# Substitutions in an antibody Fv against a Rhizophagus irregularis ubiquitin-like domain-containing protein

The target was a ubiquitin-like domain-containing protein from Rhizophagus irregularis.

Target sequence: MYLISVPNLPPVFSVHIEASSLYFLYKANVTVDTTIELLLKCFQAHVKDVFDYKFNCAGQDLQSTDTLKNLGLKEGDYIQAVRIPFKLYVKM

Starting Fv, numbered sequentially along each chain: VH: QVQLVQSGAEVKKPGSSVKVSCKAFGGSSNLIIVSWVRQAPGQGLEWMGRILPDDGTTNYAQKFQGRVTLIADKSTNTAYMELSSLRSEDTAVYYCAGVFQLSDDDPKLIWGQGTMVTVSS VL: DIQMTQSPSSLSASVGDRVTITCRASQGIYTELAWYQQKPEKAPKSLIYAADILESGVPSRFSGSGSGTDFTLTISSLQPEDFATYYCQQALILPYTFGGGTKVEIK

In silico complex, binder last:
């Protein structure tokens, strides 16, 4: 079997997803190409409550198409998971 | 019950350092965040920084960057706060506050009893 | 840093009164806000997290509300043990800053 040189895949690193007012902390393994959309889906699948969440970094709402690359996030950095307003989940 | 017990009161000279310990007691504990907060006499609460014991990650308030060092020792369930180059305005009660994750229970925030540090010549 | 402005800085109230304390953030913090009670020479005690969720064991006369920048702690019927200083804290952007405190006194 011959080794085929695969183009350099982005390194895997860890970021923290914190819902600090709920005392939750999750460590996520990501690459610079990971999108916020994918990361949020993984987080919501992990959190088994009725709330929807969105991600915020340093006071800025993150867009679903953002990548960790264009956000400049590095090993050990934080993303805040915040609840979407309480009244919205009651209508589901 | 889970509790945080801090080391005893200290009197220090200006220019020296202090190291306050914060030990977790009470069965199996999963201490995930340790924060340090101080309160000068007659003043409000001031956030200093926090440490994640699992991997040693720290975050410091800019005011204390370069003077504060937070350490966590998972083997002894103890966190430490070291503050260097002490000044008289560092006279305060220093609190640790820990977030505990218990099995399927909601996480809890527990405060230590506080450690008085007095800086005088 | 996010500034947290509490008002009033102090108030006087009688047992049985409805007491309202406000906390304003210098920018939106969603519901990333906690309330603490502190009695003299004691460590703070956690009352409310996530703006409106009571900590276990906290009496139901305490309630929290608000989102964005404006938050309220309410004590529906003040009891003798409620005379204390109350602090808010934002938990969205490091450093997790506290409000200046509101002292609730007997009158």
């Amino acid at each position: 079997m011959y080794l085929i040189s695969v183009p350099n895949l982005p390194p895997v690193f860890s970021v923290h997803i914190e819902a600090s007012s709920l005392y939750f902390l999750y460590k996520a393994n990501v690459t610079v190409d990971t999108t916020i959309e994918l990361l949020l889906k993984c987080f919501q699948a992990h959190v088994k409550d009725v709330f929807d969440y969105k991600f915020n970094c340093a006071g800025q709402d993150l867009q679903s198409t953002d990548t960790l690359k264009n956000l400049g996030l590095k090993e050990g950095d934080y993303i805040q998971a915040v609840r979407i307003p309480f009244k919205l989940y009651v209508k589901m | 019950q889970v509790q945080l017990v801090q080391s005893g009161a200290e009197v220090k000279k200006p220019g020296s350092s202090v190291k306050v310990s914060c030990k977790a007691f009470g069965g199996s504990s999963n201490l995930i965040i340790v924060s340090w907060v101080r309160q000068a006499p007659g003043q409000g609460l001031e956030w200093m920084g926090r440490i994640l014991p699992d991997d040693g990650t720290t975050n410091y308030a800019q005011k204390f960057q370069g003077r504060v060092t937070l350490i966590a020792d998972k083997s002894t369930n103890t966190a430490y706060m070291e503050l260097s180059s002490l000044r008289s305005e560092d006279t305060a009660v220093y609190y640790c506050a820990g977030v505990f994750q218990l099995s399927d229970d909601d996480p809890k925030l527990i405060w230590g009893q506080g450690t008085m540090v007095t800086v005088s010549s | 840093d996010i500034q947290m402005t509490q008002s009033p800085s102090s108030l006087s109230a009688s047992v049985g009164d409805r007491v309202t304390i406000t906390c304003r953030a210098s920018q939106g913090i969603y519901t990333e806000l906690a309330w603490y009670q502190q009695k003299p020479e004691k460590a703070p005690k956690s009352l409310i997290y996530a703006a409106d969720i009571l900590e276990s064991g906290v009496p139901s006369r305490f309630s929290g509300s608000g989102s964005g920048t404006d938050f309220t702690l309410t004590i529906s019927s003040l009891q003798p043990e409620d005379f204390a200083t109350y602090y808010c804290q934002q938990a969205l952007i490091l450093p997790y800053t506290f409000g200046g405190g509101t002292k609730v006194e007997i009158k």

All structures and binding effects here were computed rather than measured, and may be mistaken.

1. Light-chain Ala91→Tyr was predicted to bind far more weakly than the starting design. In CDR-L3, the alanine had rested against target Ser20 and hydrogen-bonded to it through its own backbone. With tyrosine, the complex could not be modelled reliably. The ring probably needed more room than this close approach allowed, and alanine stayed.

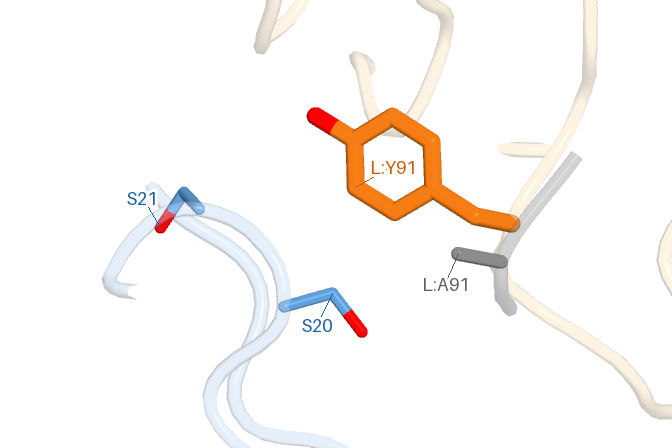
Light-chain Ala91→Tyr near target Ser20 and Ser21, with the old side chain gray, the new one orange and target residues blue. In every panel, a dashed line is a polar contact in that particular model; some don't hold up in repeat predictions, and the text doesn't count them.

2. With heavy-chain Pro107→Asn, computed binding went up. The CDR-H3 proline had packed against target Tyr23 and Phe24. Asparagine still touched Tyr23 and also hydrogen-bonded to its backbone. Proline has no hydrogen to donate, so satisfying an exposed backbone group may explain the gain. This variant became the parent.

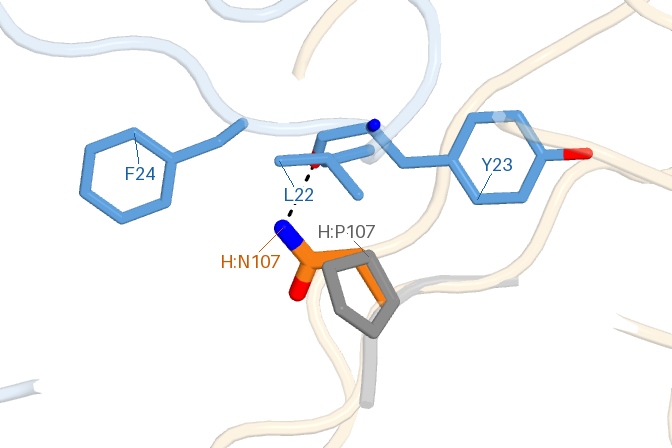
Heavy-chain Pro107→Asn beside target Leu22, Tyr23 and Phe24.

3. Heavy-chain Asp55→Trp lowered predicted affinity. From CDR-H2, the aspartate had made a hydrogen bond to target His16 and a salt bridge with target Lys27. Tryptophan only lay against those residues and target Leu25, and neighboring packing by heavy-chain Ile33 and Thr57 disappeared. A broad ring seemed a poor exchange for a well-placed negative charge, and the parent was kept.

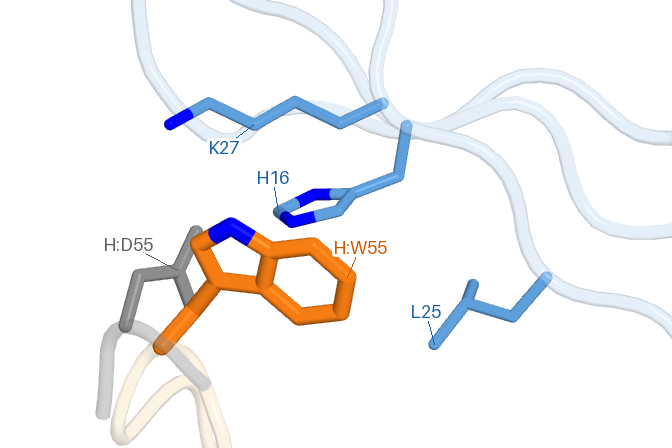
Heavy-chain Asp55→Trp with target His16, Leu25 and Lys27.

4. Heavy-chain Leu109→Ala was predicted to bind more weakly. Both side chains touched target Tyr23 from CDR-H3, but a methyl group presumably covered less of the aromatic ring. A hydrogen bond to target Ser20 also passed from light-chain Tyr96 to the backbone of light-chain Ala91. Leucine was retained.

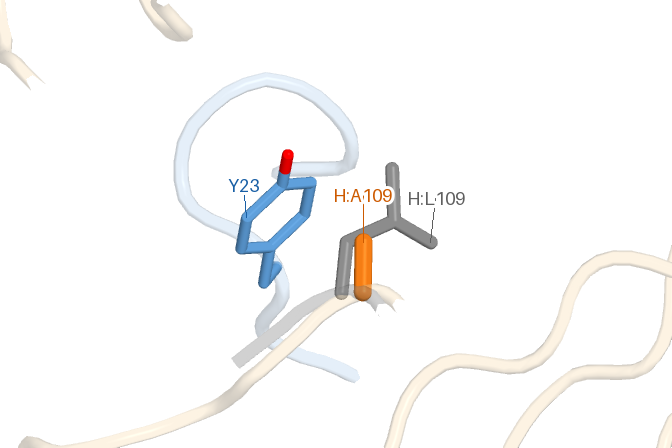
Heavy-chain Leu109→Ala next to target Tyr23.

5. Predicted affinity was higher with heavy-chain Leu52→Val/Thr57→Ser, both in CDR-H2. Valine kept the leucine's contact with target Leu25 but no longer reached target His16. Serine gave up the threonine's packing on His16 and hydrogen-bonded to target Tyr78. Elsewhere, heavy-chain Ile32 met Leu25 and light-chain Ala91 regained its backbone bond to target Ser20, while light-chain Tyr96 stopped packing there. Smaller side chains may have let the loops settle better, although neither substitution could be credited alone. Both were carried forward.

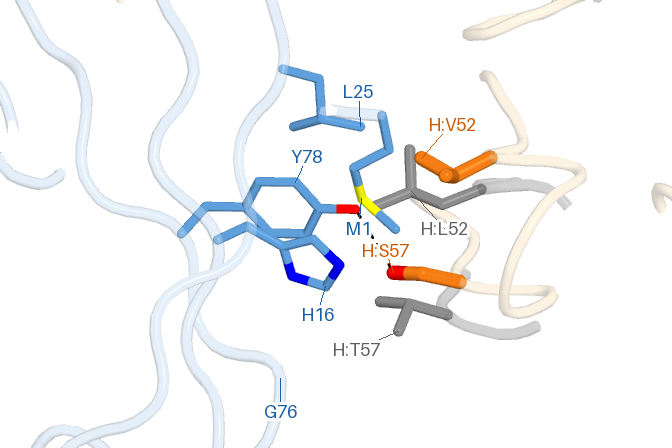
Heavy-chain Leu52→Val/Thr57→Ser among target Met1, His16, Leu25, Gly76 and Tyr78.

6. Heavy-chain Leu109→Tyr left computed binding about the same. Tyrosine packed against target Tyr23 as leucine had, though light-chain Tyr96 lost its hydrogen bond to target Ser20. Taken with the alanine result, this suggested that the position needed bulk but gained nothing from aromaticity. The parent stood.

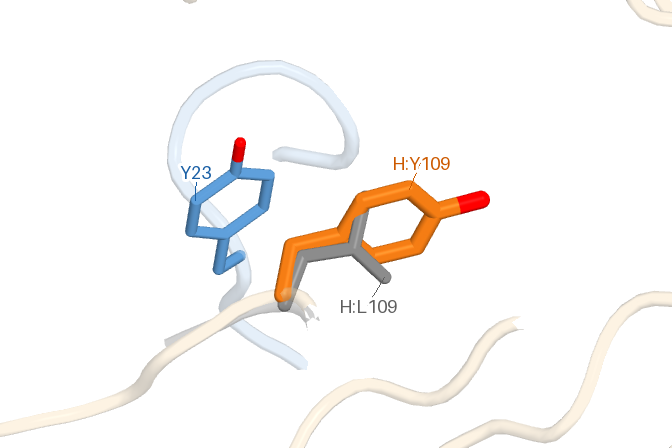
Heavy-chain Leu109→Tyr alongside target Tyr23.

7. Computed binding fell sharply with heavy-chain Ile32→Pro. The CDR-H1 isoleucine had leaned on target Leu25, whereas proline made no lasting contact. Heavy-chain Val52 picked up target Met1, but heavy-chain Asn107 lost its bond to the target Tyr23 backbone, and light-chain Glu32 lost part of its hold on target Ser21. Such scattered changes suggested that proline's constrained backbone had distorted the loop and shifted the fit. It was discarded.

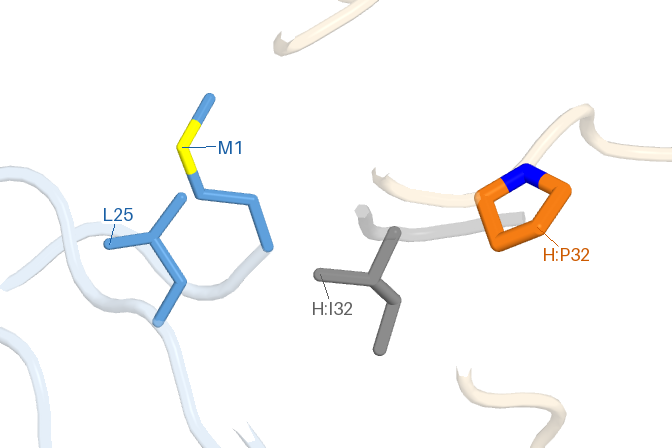
Heavy-chain Ile32→Pro near target Met1 and Leu25.

8. Light-chain Leu92→Tyr gave a lower predicted affinity. The CDR-L3 leucine had packed against target Gln80. Tyrosine instead touched target Asn56, Gly59 and Val82 and hydrogen-bonded to Asn56. These additions did not account for the decline, though leaving Gln80 may have mattered. Leucine stayed.

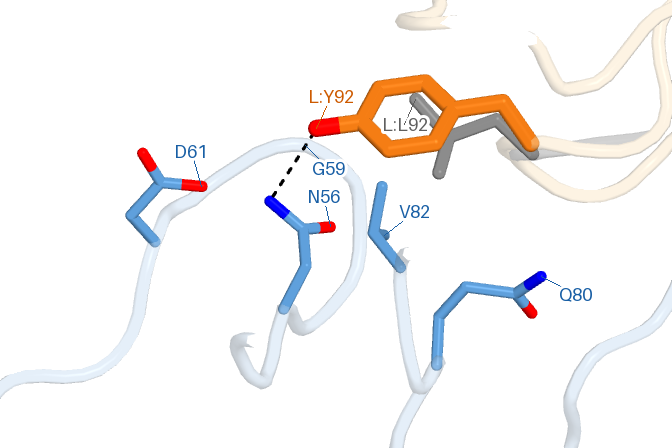
Light-chain Leu92→Tyr with target Asn56, Gly59, Asp61, Gln80 and Val82.

9. Heavy-chain Asp54→Glu/light-chain Ile93→Lys made little difference to predicted affinity. The CDR-H2 glutamate touched target Met1 as aspartate had, and the CDR-L3 lysine took over isoleucine's packing on target Ala58 and Gly59, plausibly through its hydrocarbon stem. Light-chain Gln27 gained a hydrogen bond to the Gly59 backbone, but neither new side chain found a charged partner. The pair was not adopted.

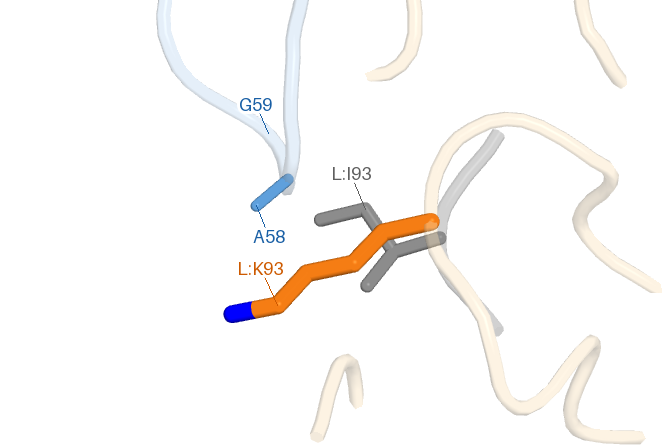
Light-chain Ile93→Lys beside target Ala58 and Gly59.

10. With light-chain Ala50→Ser, computed binding was essentially unchanged. The CDR-L2 alanine had simply rested on target Ser21. Serine added a backbone-to-backbone hydrogen bond there, packing on target Leu22 and hydrogen bonding to target Arg83. The new bonds may only have repaid the cost of removing polar groups from water. The parent remained.

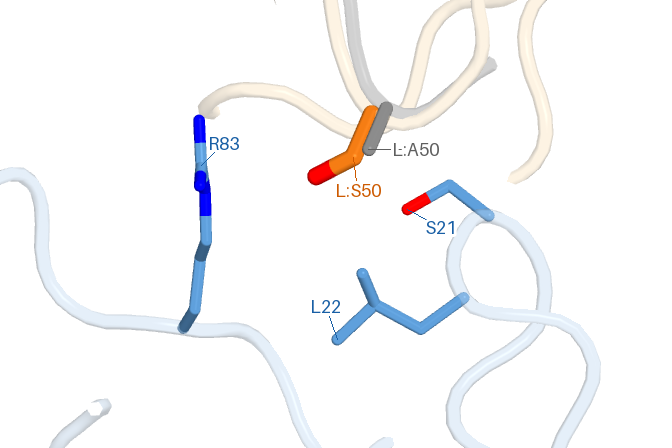
Light-chain Ala50→Ser with target Ser21, Leu22 and Arg83.

11. Heavy-chain Ser103→Trp/light-chain Gln27→Leu was predicted to bind about as tightly as the parent. The CDR-H3 serine had only grazed target Tyr2, and the CDR-L1 glutamine had only brushed target Gly59. Neither replacement held a contact, so the added hydrophobic surface apparently had nothing to bury itself against. Neither was kept.

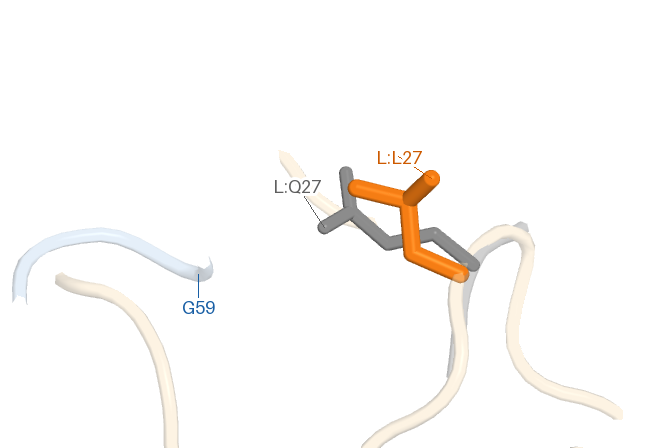
Light-chain Gln27→Leu near target Gly59.

12. Predicted affinity hardly moved with heavy-chain Asp104→Asn. The CDR-H3 aspartate had hydrogen-bonded through its backbone to target Tyr2, which asparagine scarcely reached. Neither that bond nor the negative charge seemed to contribute much, and the parent was unchanged.

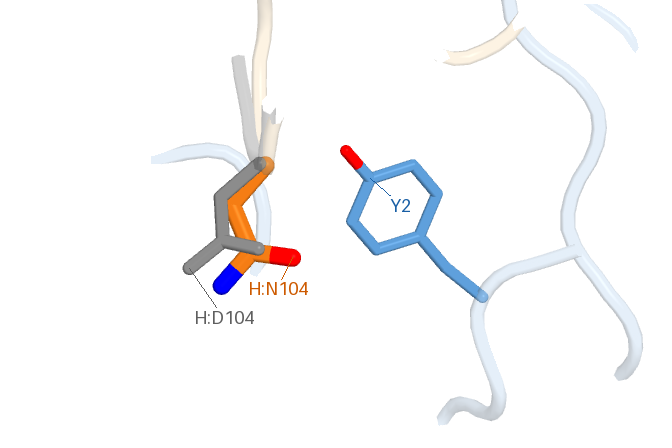
Heavy-chain Asp104→Asn near target Tyr2.

13. Light-chain Glu32→Asp also had little effect on computed binding. From CDR-L1, glutamate had hydrogen-bonded to both the side chain and the backbone of target Ser21, and packed on Ser21 and target Val82. The shorter aspartate lost the backbone bond and Val82 but kept its other Ser21 contacts. A carboxylate within reach of the hydroxyl appeared sufficient. Glutamate stayed.

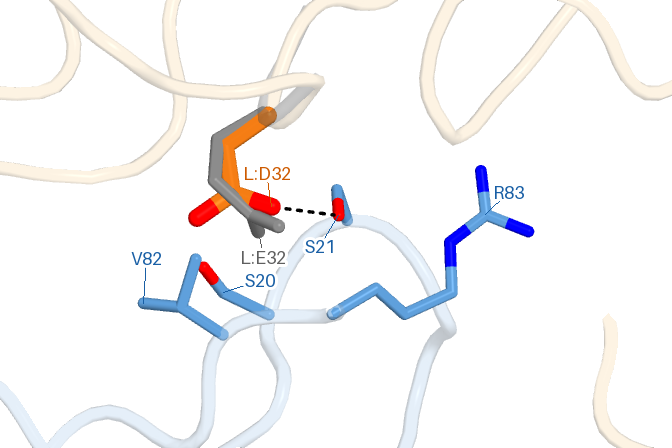
Light-chain Glu32→Asp with target Ser20, Ser21, Val82 and Arg83.

14. Light-chain Tyr49→Arg was predicted to bind more tightly. This framework tyrosine had packed against target Leu22 and Tyr23. Arginine touched only Tyr23, and light-chain Glu32 stopped packing on target Ser21, so the contacts offered no clear explanation. An attraction between arginine's positive charge and the aromatic ring was one possibility. The variant became the new parent.

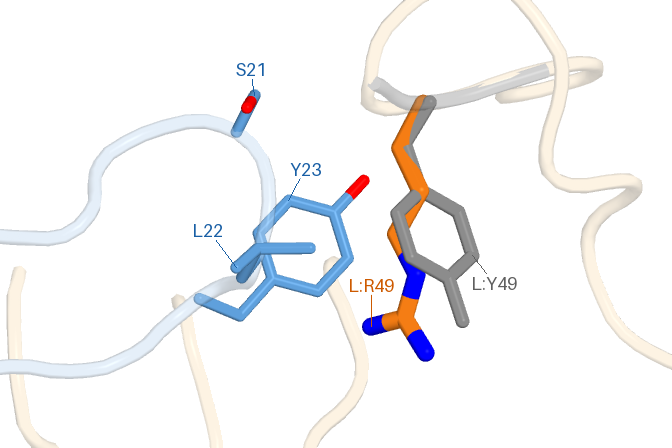
Light-chain Tyr49→Arg beside target Ser21, Leu22 and Tyr23.

15. Light-chain Leu92→Arg made predicted affinity much lower. Arginine left target Gln80 to form a salt bridge with target Asp61 and a hydrogen bond to the target Gly59 backbone. Despite new contacts at target Tyr2 and Ser20, the salt bridge from heavy-chain Asp55 to target Lys27 vanished. So did the bond from light-chain Glu32 to the target Ser21 backbone and the backbone bond from light-chain Ala91 to Ser20. As with tyrosine, a longer side chain had abandoned Gln80, this time apparently unsettling the wider interface. Leucine was kept.

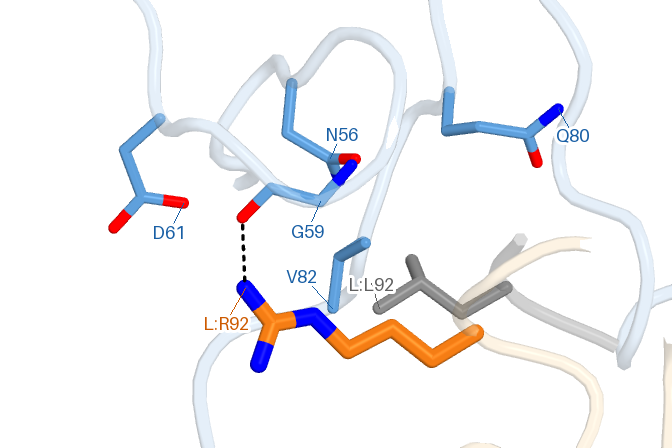
Light-chain Leu92→Arg among target Asn56, Gly59, Asp61, Gln80 and Val82.

16. Computed binding went down with heavy-chain Asp55→Ile. Isoleucine touched target His16 but could replace neither the hydrogen bond to it nor the salt bridge with target Lys27, and heavy-chain Arg50 lost its packing on target Tyr78. Two differently shaped hydrophobic residues had now fared worse here, which pointed to the carboxylate as the useful feature. Aspartate remained.

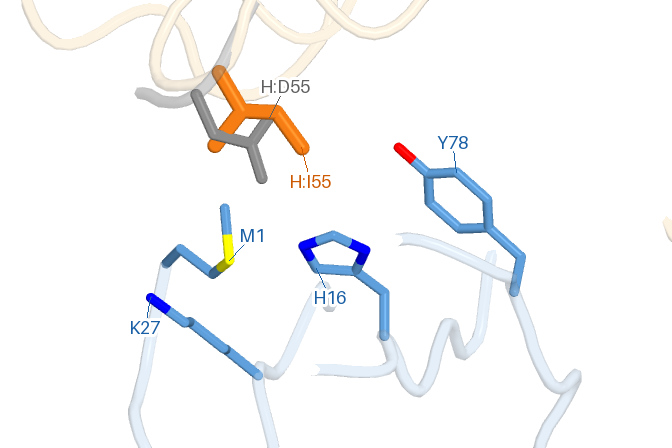
Heavy-chain Asp55→Ile with target Met1, His16, Lys27 and Tyr78.

17. Heavy-chain Ile32→Arg left predicted affinity near that of the parent. Arginine made only glancing contact with target Leu25, where isoleucine had packed, while heavy-chain Gln101 gained packing on target Phe24 and a hydrogen bond to the Leu25 backbone. Isoleucine's contact thus seemed replaceable, consistent with proline's penalty arising from its backbone. The substitution was not carried forward.

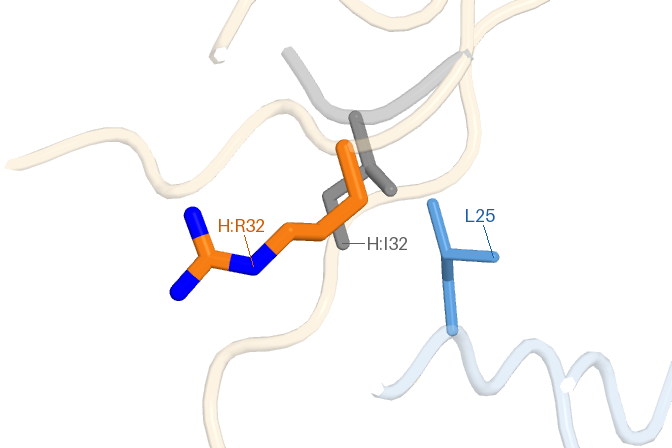
Heavy-chain Ile32→Arg near target Leu25.

The best design came from round 14 and combined heavy-chain Leu52→Val/Thr57→Ser/Pro107→Asn with light-chain Tyr49→Arg. It was predicted to bind far more tightly than the starting Fv, with a confidently modelled interface.

Final sequence: VH: QVQLVQSGAEVKKPGSSVKVSCKAFGGSSNLIIVSWVRQAPGQGLEWMGRIVPDDGSTNYAQKFQGRVTLIADKSTNTAYMELSSLRSEDTAVYYCAGVFQLSDDDNKLIWGQGTMVTVSS VL: DIQMTQSPSSLSASVGDRVTITCRASQGIYTELAWYQQKPEKAPKSLIRAADILESGVPSRFSGSGSGTDFTLTISSLQPEDFATYYCQQALILPYTFGGGTKVEIK

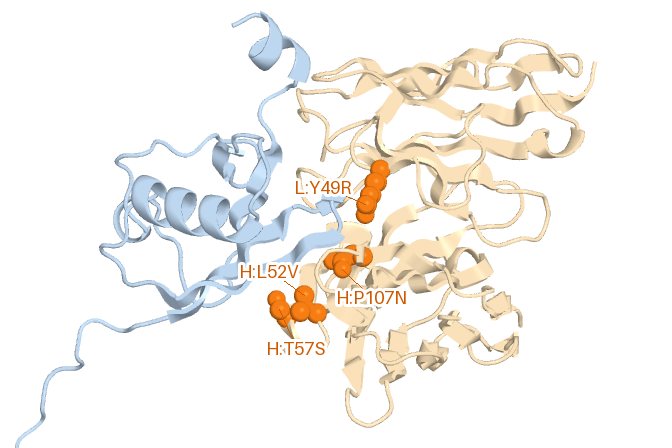
The whole final complex, with the target pale blue, the binder pale orange and the side chains that differ from the start as orange spheres.

The predictions favored a binder that surrounded target Tyr23, with a bulky side chain at heavy-chain 109, a hydrogen-bonding asparagine at heavy-chain 107 and arginine at light-chain 49. Around target Leu25 and Tyr78, they favored the compact heavy-chain pair Val52 and Ser57. Target His16 and Lys27 were best met by aspartate at heavy-chain 55, and target Gln80 by leucine at light-chain 92. Target Ser20 suited alanine at light-chain 91, while target Ser21 accepted either acidic residue at light-chain 32. Heavy-chain Arg50 and light-chain Tyr30, Glu55 and Tyr96 also made polar contacts but were never varied.

The predictions disfavored a large ring at light-chain 91, long polar side chains at light-chain 92, proline at heavy-chain 32, hydrophobic residues at heavy-chain 55 and trimming heavy-chain 109 to alanine. Extra hydrogen bonds or salt bridges did not reliably raise computed binding, particularly when they displaced existing contacts.